The binder covers a patch of strands and neighbouring loops on translation initiation factor IF-2 from Chloroflexota, where aromatic and aliphatic side chains lie among polar and charged ones.

The target sequence, possibly a single domain: MIDDVKQAARQLTEPEQEEVTLGRATVLQIFPHGRRERIAGVRVTSGLMRRNARMIVSRRGEELFEGAVSSMRHFDDNVREIATNYEGGIVLDGFHDYEEGDIITCYELRAVAAH

The starting minibinder, 94 residues long: MSIREEVRRKIREFLEELKEGEYDEEEIKRKIVEFLEELVREILEEYPGESENDILEAVYSIVVEVLEELGIDLDDDYTEFLRVMLWMLIRANR

Computed backbone of the complex, before any changes:
């Protein structure tokens, strides 16, 4: 009882967010996009990649970038999401130094409810 | 004859027919996708030992060159995303 009340109070006065992983994709190929930008050709390996979510680029377990999606395509269509076992082209806002084998993790922030 | 010369002949014939038609932009894009899928399938069948990247690079560069030569103008981002689309088509038909 008392511990539960203290935890709830902290959540109300110190708002917390948690990262909810939506999916993962592996960079399989890198394509030019304008002068300095690049398109990551990816395959979604788990969950889904969502255009309006945030992305983390990792290499050998180390985070290289965290940010927003500028563009997401499947074949010739701009899409809102790409599901497991599908492929697509992803352009990130502010990161273009991909290497094959990079992992892009799609996540969103959700407010932690009082529990 | 090189794979590049054969591919260029097929692409030029297609794009010349496309230019002579009176298609709107969306129909042009759809026809390009249909043509490229068939072309990729034929190349993979005729040249089974050719690398996917060599096929991709050859087809993409020729399409862009012929579009420019024929004065066929597509929207700004289409040609840059064409390479990604070709990559997906090659993987779907390997």
């Amino acid at each position: 009882m008392i511990d539960d009340v203290k935890q709830a109070a902290r959540q109300l006065t110190e708002p917390e967010q948690e990262e909810v992983t939506l999916g993962r994709a592996t960079v399989l190929q890198i394509f030019p996009h304008g002068r300095r930008e690049r398109i990551a050709g990816v395959r979604v390996t788990s969950g889904l990649m969502r255009r309006n979510a945030r992305m983390i680029v990792s290499r050998r377990g180390e985070e290289l970038f965290e940010g927003a999606v500028s563009s997401m395509r499947h074949f010739d269509d701009n899409v809102r999401e790409i599901a497991t076992n599908y492929e697509g082209g992803i352009v990130l806002d502010g990161f273009h130094d991909y290497e094959e084998g990079d992992i892009i993790t799609c996540y969103e922030l959700r407010a932690v409810a009082a529990h | 004859m090189s794979i590049r010369e054969e591919v260029r002949r097929k692409i030029r014939e297609f794009l010349e027919e496309l230019k002579e038609g009176e298609y709107d932009e969306e129909e042009i894009k759809r026809k390009i996708v249909e043509f490229l899928e068939e072309l990729v399938r034929e190349i993979l069948e005729e040249y089974p030992g050719e690398s996917e990247n060599d096929i991709l690079e050859a087809v993409y560069s020729i399409v862009v060159e012929v579009l420019e030569e024929l004065g066929i103008d597509l929207d700004d981002d289409y040609t840059e995303f064409l390479r990604v689309m070709l990559w997906m088509l090659i993987r779907a038909n390997r």

Target strands present Gln29, Phe31, Ile39, Arg73 and Glu87, while loops add His33, Phe75 and Asp76. The binder meets them mainly through helix 4. All structures and binding outcomes here are computed, not measured.

## Trial 1: M88S

Variant M88S is predicted to be a poorer binder than the starting design. Binder Met88, on helix 4, rests against target His74, Phe75, Glu87 and Gly88. The serine variant cannot be placed reliably, perhaps because a short polar side chain leaves that space unfilled. Met88 stays.

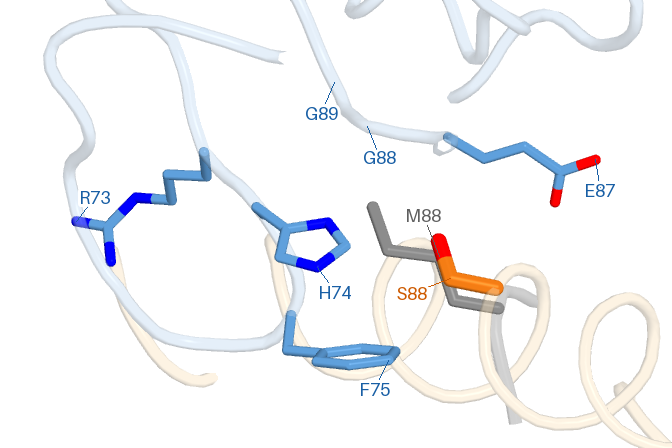
M88S, with the old side chain gray, the new one orange and target residues, including His74, Phe75 and Glu87, blue. Here and below, any dashes link polar atoms that lie close in one sampled model; some don't hold up in repeat predictions, and the text doesn't count them.

## Trial 2: E80F

The binder is altered by E80F, and its modelled grip stays about the same. Binder Glu80, on helix 4, hydrogen-bonds to target His33 and the Gly34 backbone. Phenylalanine instead lies across target His33, Ile39, Ser71, Met72, Arg73, Gly89 and Val91, while binder Val84 loses its packing. Gains and losses may cancel, and the mutation is dropped.

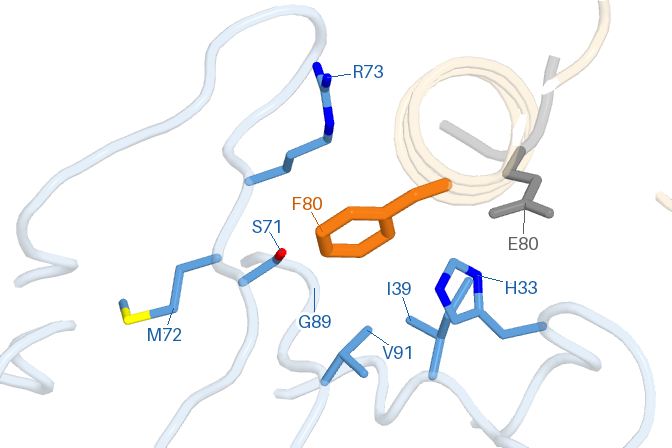
E80F near target His33, Ile39 and Arg73, with the old binder laid onto the new pose.

## Trial 3: E37R and T79V

For predicted binding, E37R with T79V is beneficial. Neither binder position, on helices 2 and 4 respectively, holds a steady target contact before or after, and binder Asn53 loses its hydrogen bond to target Gln29. The contacts do not explain the gain, and neither mutation can be credited alone. Both enter the working design.

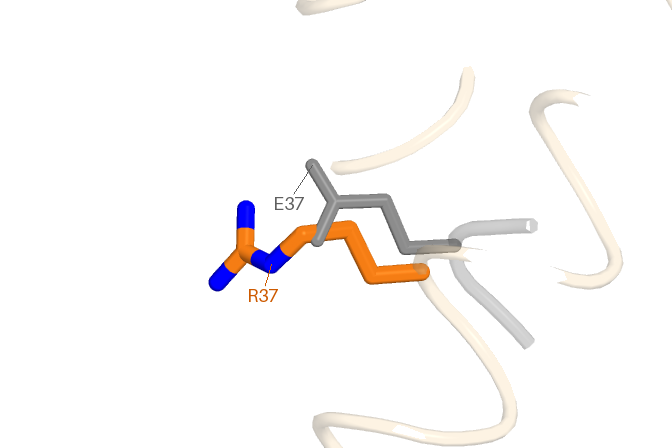
E37R, with no target residue close enough to be drawn.

## Trial 4: W87Y and R91S

Once W87Y and R91S are made, the predicted interaction is severely undermined. On helix 4, binder Trp87 covers target Leu28, Gln29, Phe31, Gly41, Val42 and Glu87 and hydrogen-bonds to Gln29. Binder Arg91 forms a salt bridge with target Glu87. The variant has no dependable bound structure, and the smaller ring, the lost charge or both could be responsible. Neither mutation is kept.

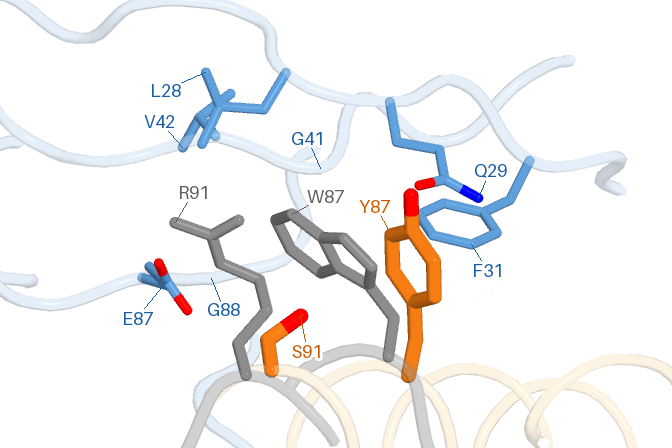
W87Y and R91S laid onto the earlier pose, near target Gln29, Phe31 and Glu87.

## Trial 5: M88I

Variant M88I is computed to bind about as well as the working design. Isoleucine retains target Phe75 and Glu87 but not His74 or Gly88, and nearby binder residues both gain and lose contacts. Unlike serine, it probably supplies enough nonpolar bulk. With no clear gain, Met88 remains.

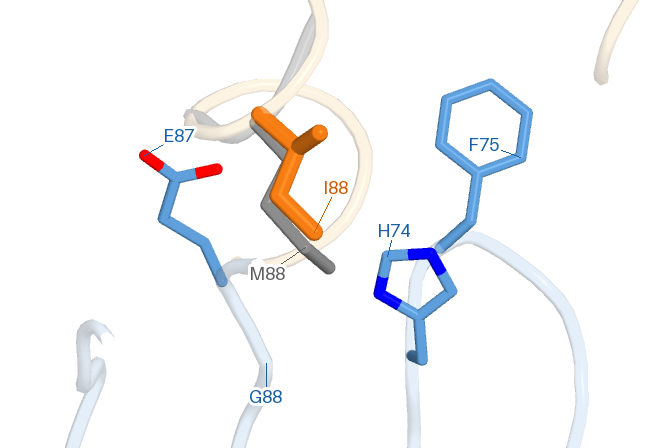
M88I beside target His74, Phe75, Glu87 and Gly88.

## Trial 6: R83Y

The binder receives R83Y, which leaves its expected grip much as it was. Binder Arg83, on helix 4, leans on target Phe31. Tyrosine keeps that contact and reaches target Pro32, but the wider coverage brings no evident benefit, so it is not adopted.

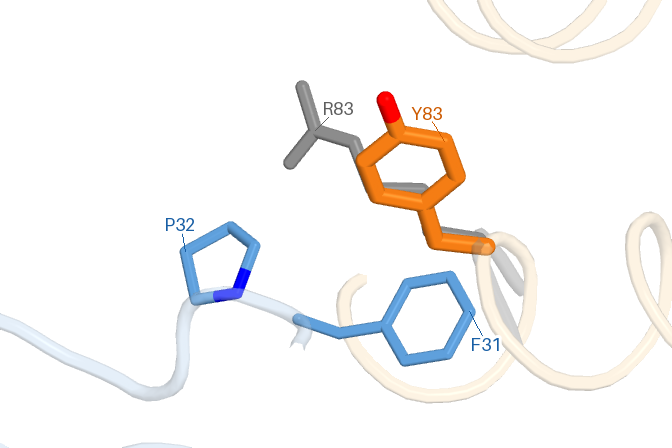
R83Y beside target Phe31 and Pro32.

## Trial 7: W87F

For modelled binding, W87F is strongly detrimental, and no trustworthy placement emerges. Phenylalanine lacks both the breadth of tryptophan, which spans the strands around target Gly41, and the ring NH that can bond to target Gln29. Either loss may matter. Replacing binder Trp87 is costly even with Arg91 intact, and tryptophan stays.

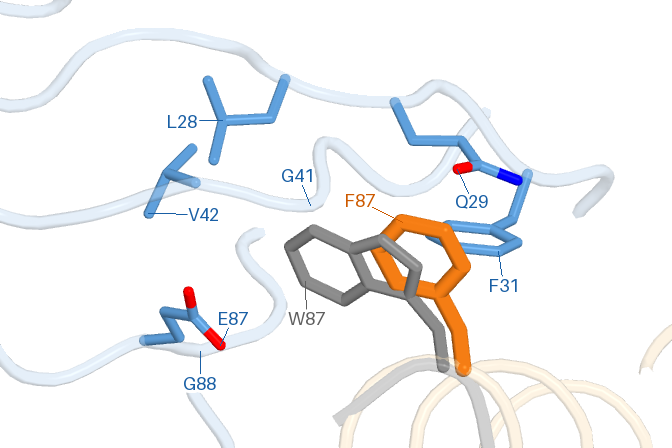
W87F laid onto the earlier pose, near target Gln29, Phe31 and Gly41.

## Trial 8: R83H

Once R83H is made, the predicted interaction is strengthened. Histidine touches target Phe31 as arginine does, and binder Asn53, on helix 3, regains its hydrogen bond to target Gln29. A compact ring may suit Phe31 while letting that bond form. His83 joins the working design.

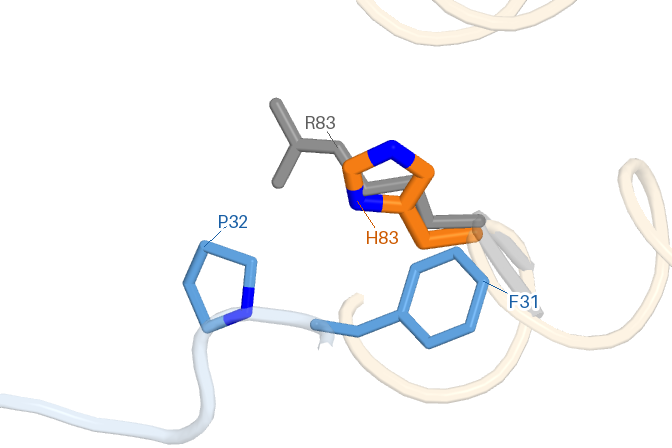
R83H beside target Phe31 and Pro32.

## Trial 9: M85F

Variant M85F behaves as an improved binder in the prediction. Binder Met85, on helix 4, contacts only target Phe75, whereas phenylalanine also reaches target Asp76. A flat, rigid ring plausibly covers this loop better than a flexible chain. Phe85 is carried forward.

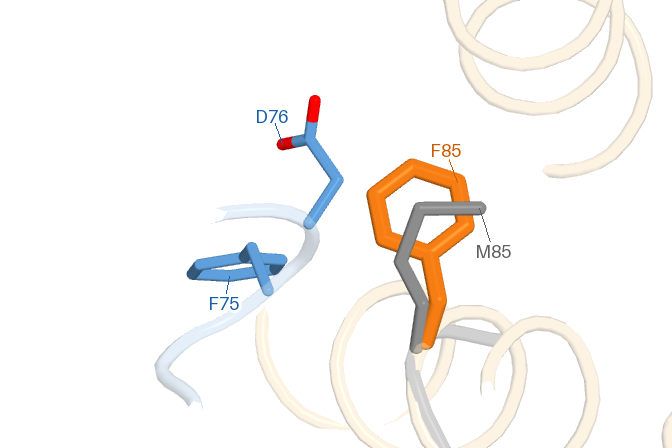
M85F beside target Phe75 and Asp76.

## Trial 10: E22G and L56Q

The binder is altered by E22G and L56Q, and its computed grip loosens. Binder position 22, in a loop, has no lasting target contact either way. On helix 3, Leu56 grazes target Gln29 and Phe31, and glutamine grazes only Phe31. Binder Glu80 trades its hydrogen bonds to target His33 and Gly34 for one to Ser71, and binder Val33 leaves target Asp76. Added loop flexibility or lost nonpolar surface could contribute. Both mutations are discarded.

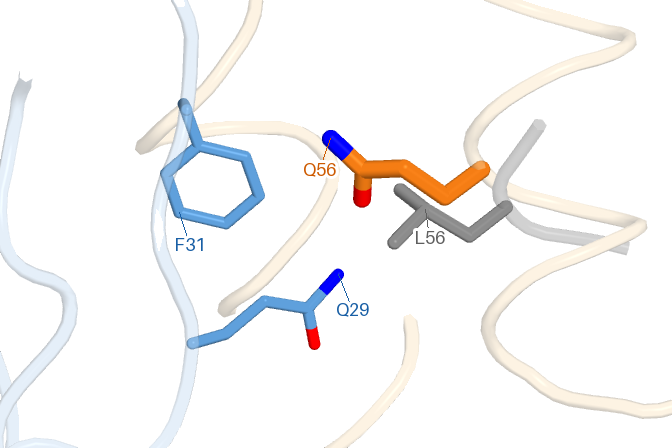
L56Q near target Gln29 and Phe31.

## Trial 11: M88F

For predicted binding, M88F is highly detrimental. Phenylalanine touches the same target residues as methionine, so its contacts alone do not explain the drop. Binder Phe81 loses target Ile39 and gains Asp76, suggesting that the bulky new ring disturbs how helix 4 sits. Met88 is retained.

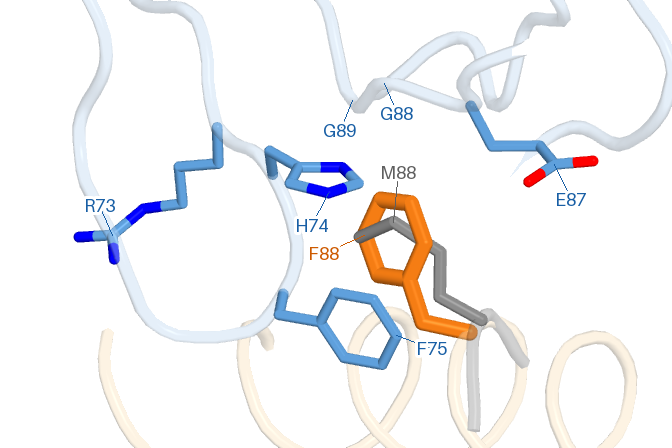
M88F among target His74, Phe75, Glu87 and Gly88.

## Trial 12: E57K

Once E57K is made, the modelled interaction is greatly weakened. Binder Glu57, on helix 3, only brushes target Gln29, and lysine makes no stable contact. Binder Glu80 again swaps its bonds to target His33 and Gly34 for one to Ser71, and binder Phe81 loses target Ile39. The charge reversal may act indirectly, though the cause is unclear. Glu57 stays.

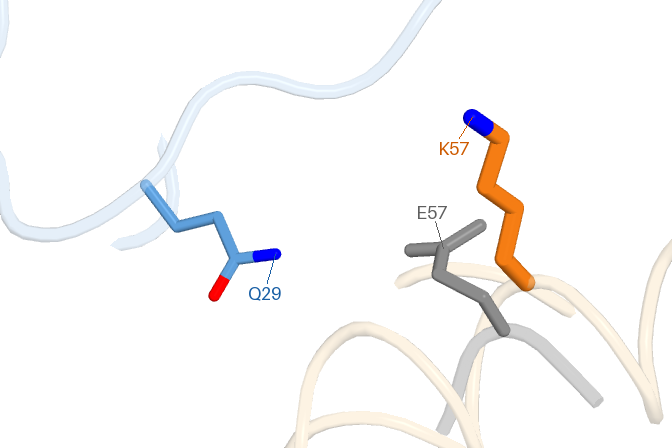
E57K near target Gln29.

## Trial 13: E80A

Variant E80A is predicted to be roughly equivalent to the working design. Alanine still touches target His33 but gives up the hydrogen bonds to it and Gly34. Binder Phe81 gains target Val91, while binder Asn53 loses its bond to target Gln29. The glutamate's bonds seem to add little net benefit, perhaps because water competes for them. The mutation is not kept.

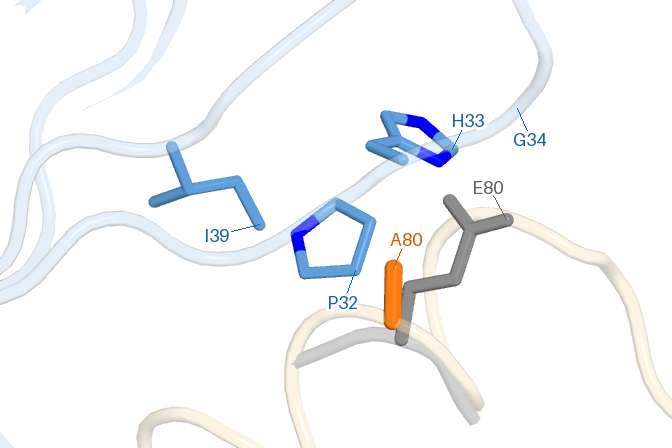
E80A near target Pro32, His33, Gly34 and Ile39.

## Trial 14: D77K

The binder takes on D77K, and its predicted hold loosens sharply. Binder Asp77, on helix 4, lightly touches target His33 and Arg73, while lysine settles against His33. Binder Glu80 and Phe81 gain contacts too, so lost packing is an unlikely cause. Repulsion from target Arg73 is one possibility. Asp77 remains.

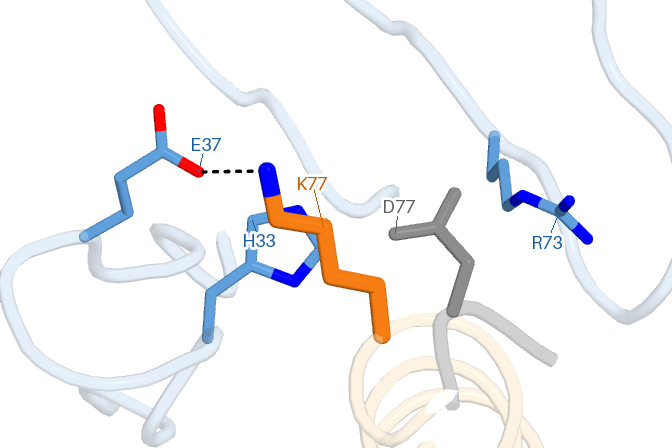
D77K near target His33, Glu37 and Arg73.

## Trial 15: V33A and L56Q

For computed binding, V33A with L56Q is detrimental. Binder Val33, on helix 2, sits against target Asp76, which alanine scarcely reaches. Binder position 56 still skims target Gln29 and Phe31, but binder Asn53 loses its hydrogen bond. L56Q appears in both this trial and trial 10, yet never alone, so its share is uncertain. The pair is dropped.

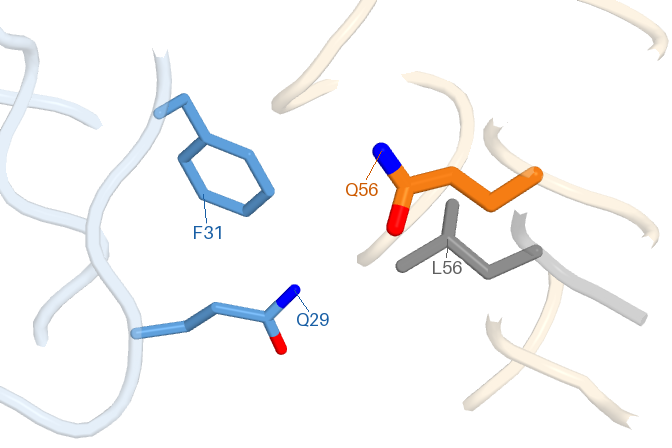
L56Q beside target Gln29 and Phe31.

## Trial 16: H83Y

Once H83Y is made, the expected interaction is undermined. Tyrosine again covers target Phe31 and Pro32, but binder Asn53 loses its bond to target Gln29 and binder Phe81 loses target Ile39. The larger ring may gain reach at its neighbours' expense. This fits tyrosine merely matching arginine earlier, and His83 stays.

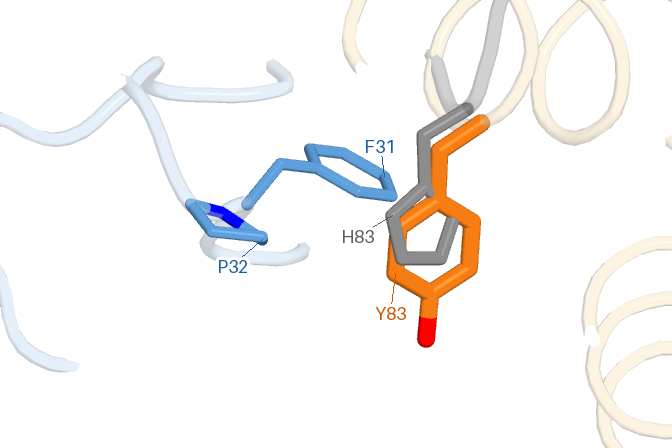
H83Y beside target Phe31 and Pro32.

## The final design

The best design carries E37R, T79V, R83H and M85F. It is predicted to bind far better than the start, with a confidently modelled interface.

Its sequence: MSIREEVRRKIREFLEELKEGEYDEEEIKRKIVEFLRELVREILEEYPGESENDILEAVYSIVVEVLEELGIDLDDDYVEFLHVFLWMLIRANR

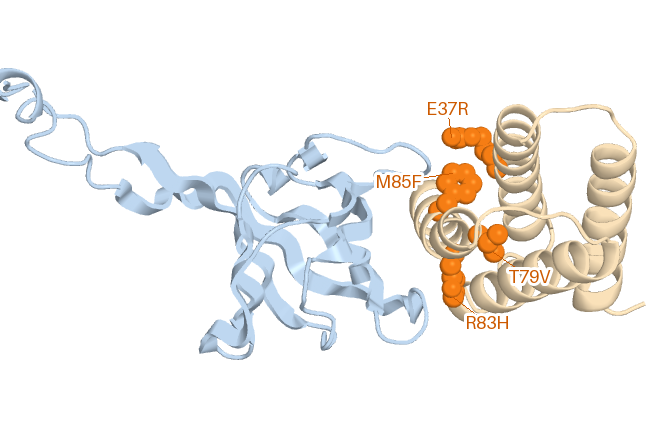
The final complex, with the target pale blue, the binder pale orange and the side chains changed by E37R, T79V, R83H and M85F as orange spheres.

## What this target wants

The predictions favor a largely nonpolar face on binder helix 4, with tryptophan at 87 lying across the strands and bonding to target Gln29. Binder position 88 is best served by a medium, nonaromatic hydrophobic side chain such as methionine or isoleucine. Phenylalanine is preferred at binder position 85, against target Phe75 and Asp76, and histidine at binder position 83, against target Phe31. Binder position 80 is permissive, accepting glutamate, alanine or phenylalanine.

Binder Phe81, Val84, Leu89 and Val33 add packing, Asn53 a hydrogen bond and Arg91 a salt bridge, though none is tested alone. Binder Arg37 and Val79 are favored as a pair, for reasons the contacts do not reveal.

On the binder, the predictions argue against a smaller ring at 87, serine or phenylalanine at 88, and lysine in place of the peripheral Glu57 or Asp77. They also disfavor L56Q combined with either E22G or V33A. Side-chain size and charge appear to matter more than simply touching more of the target.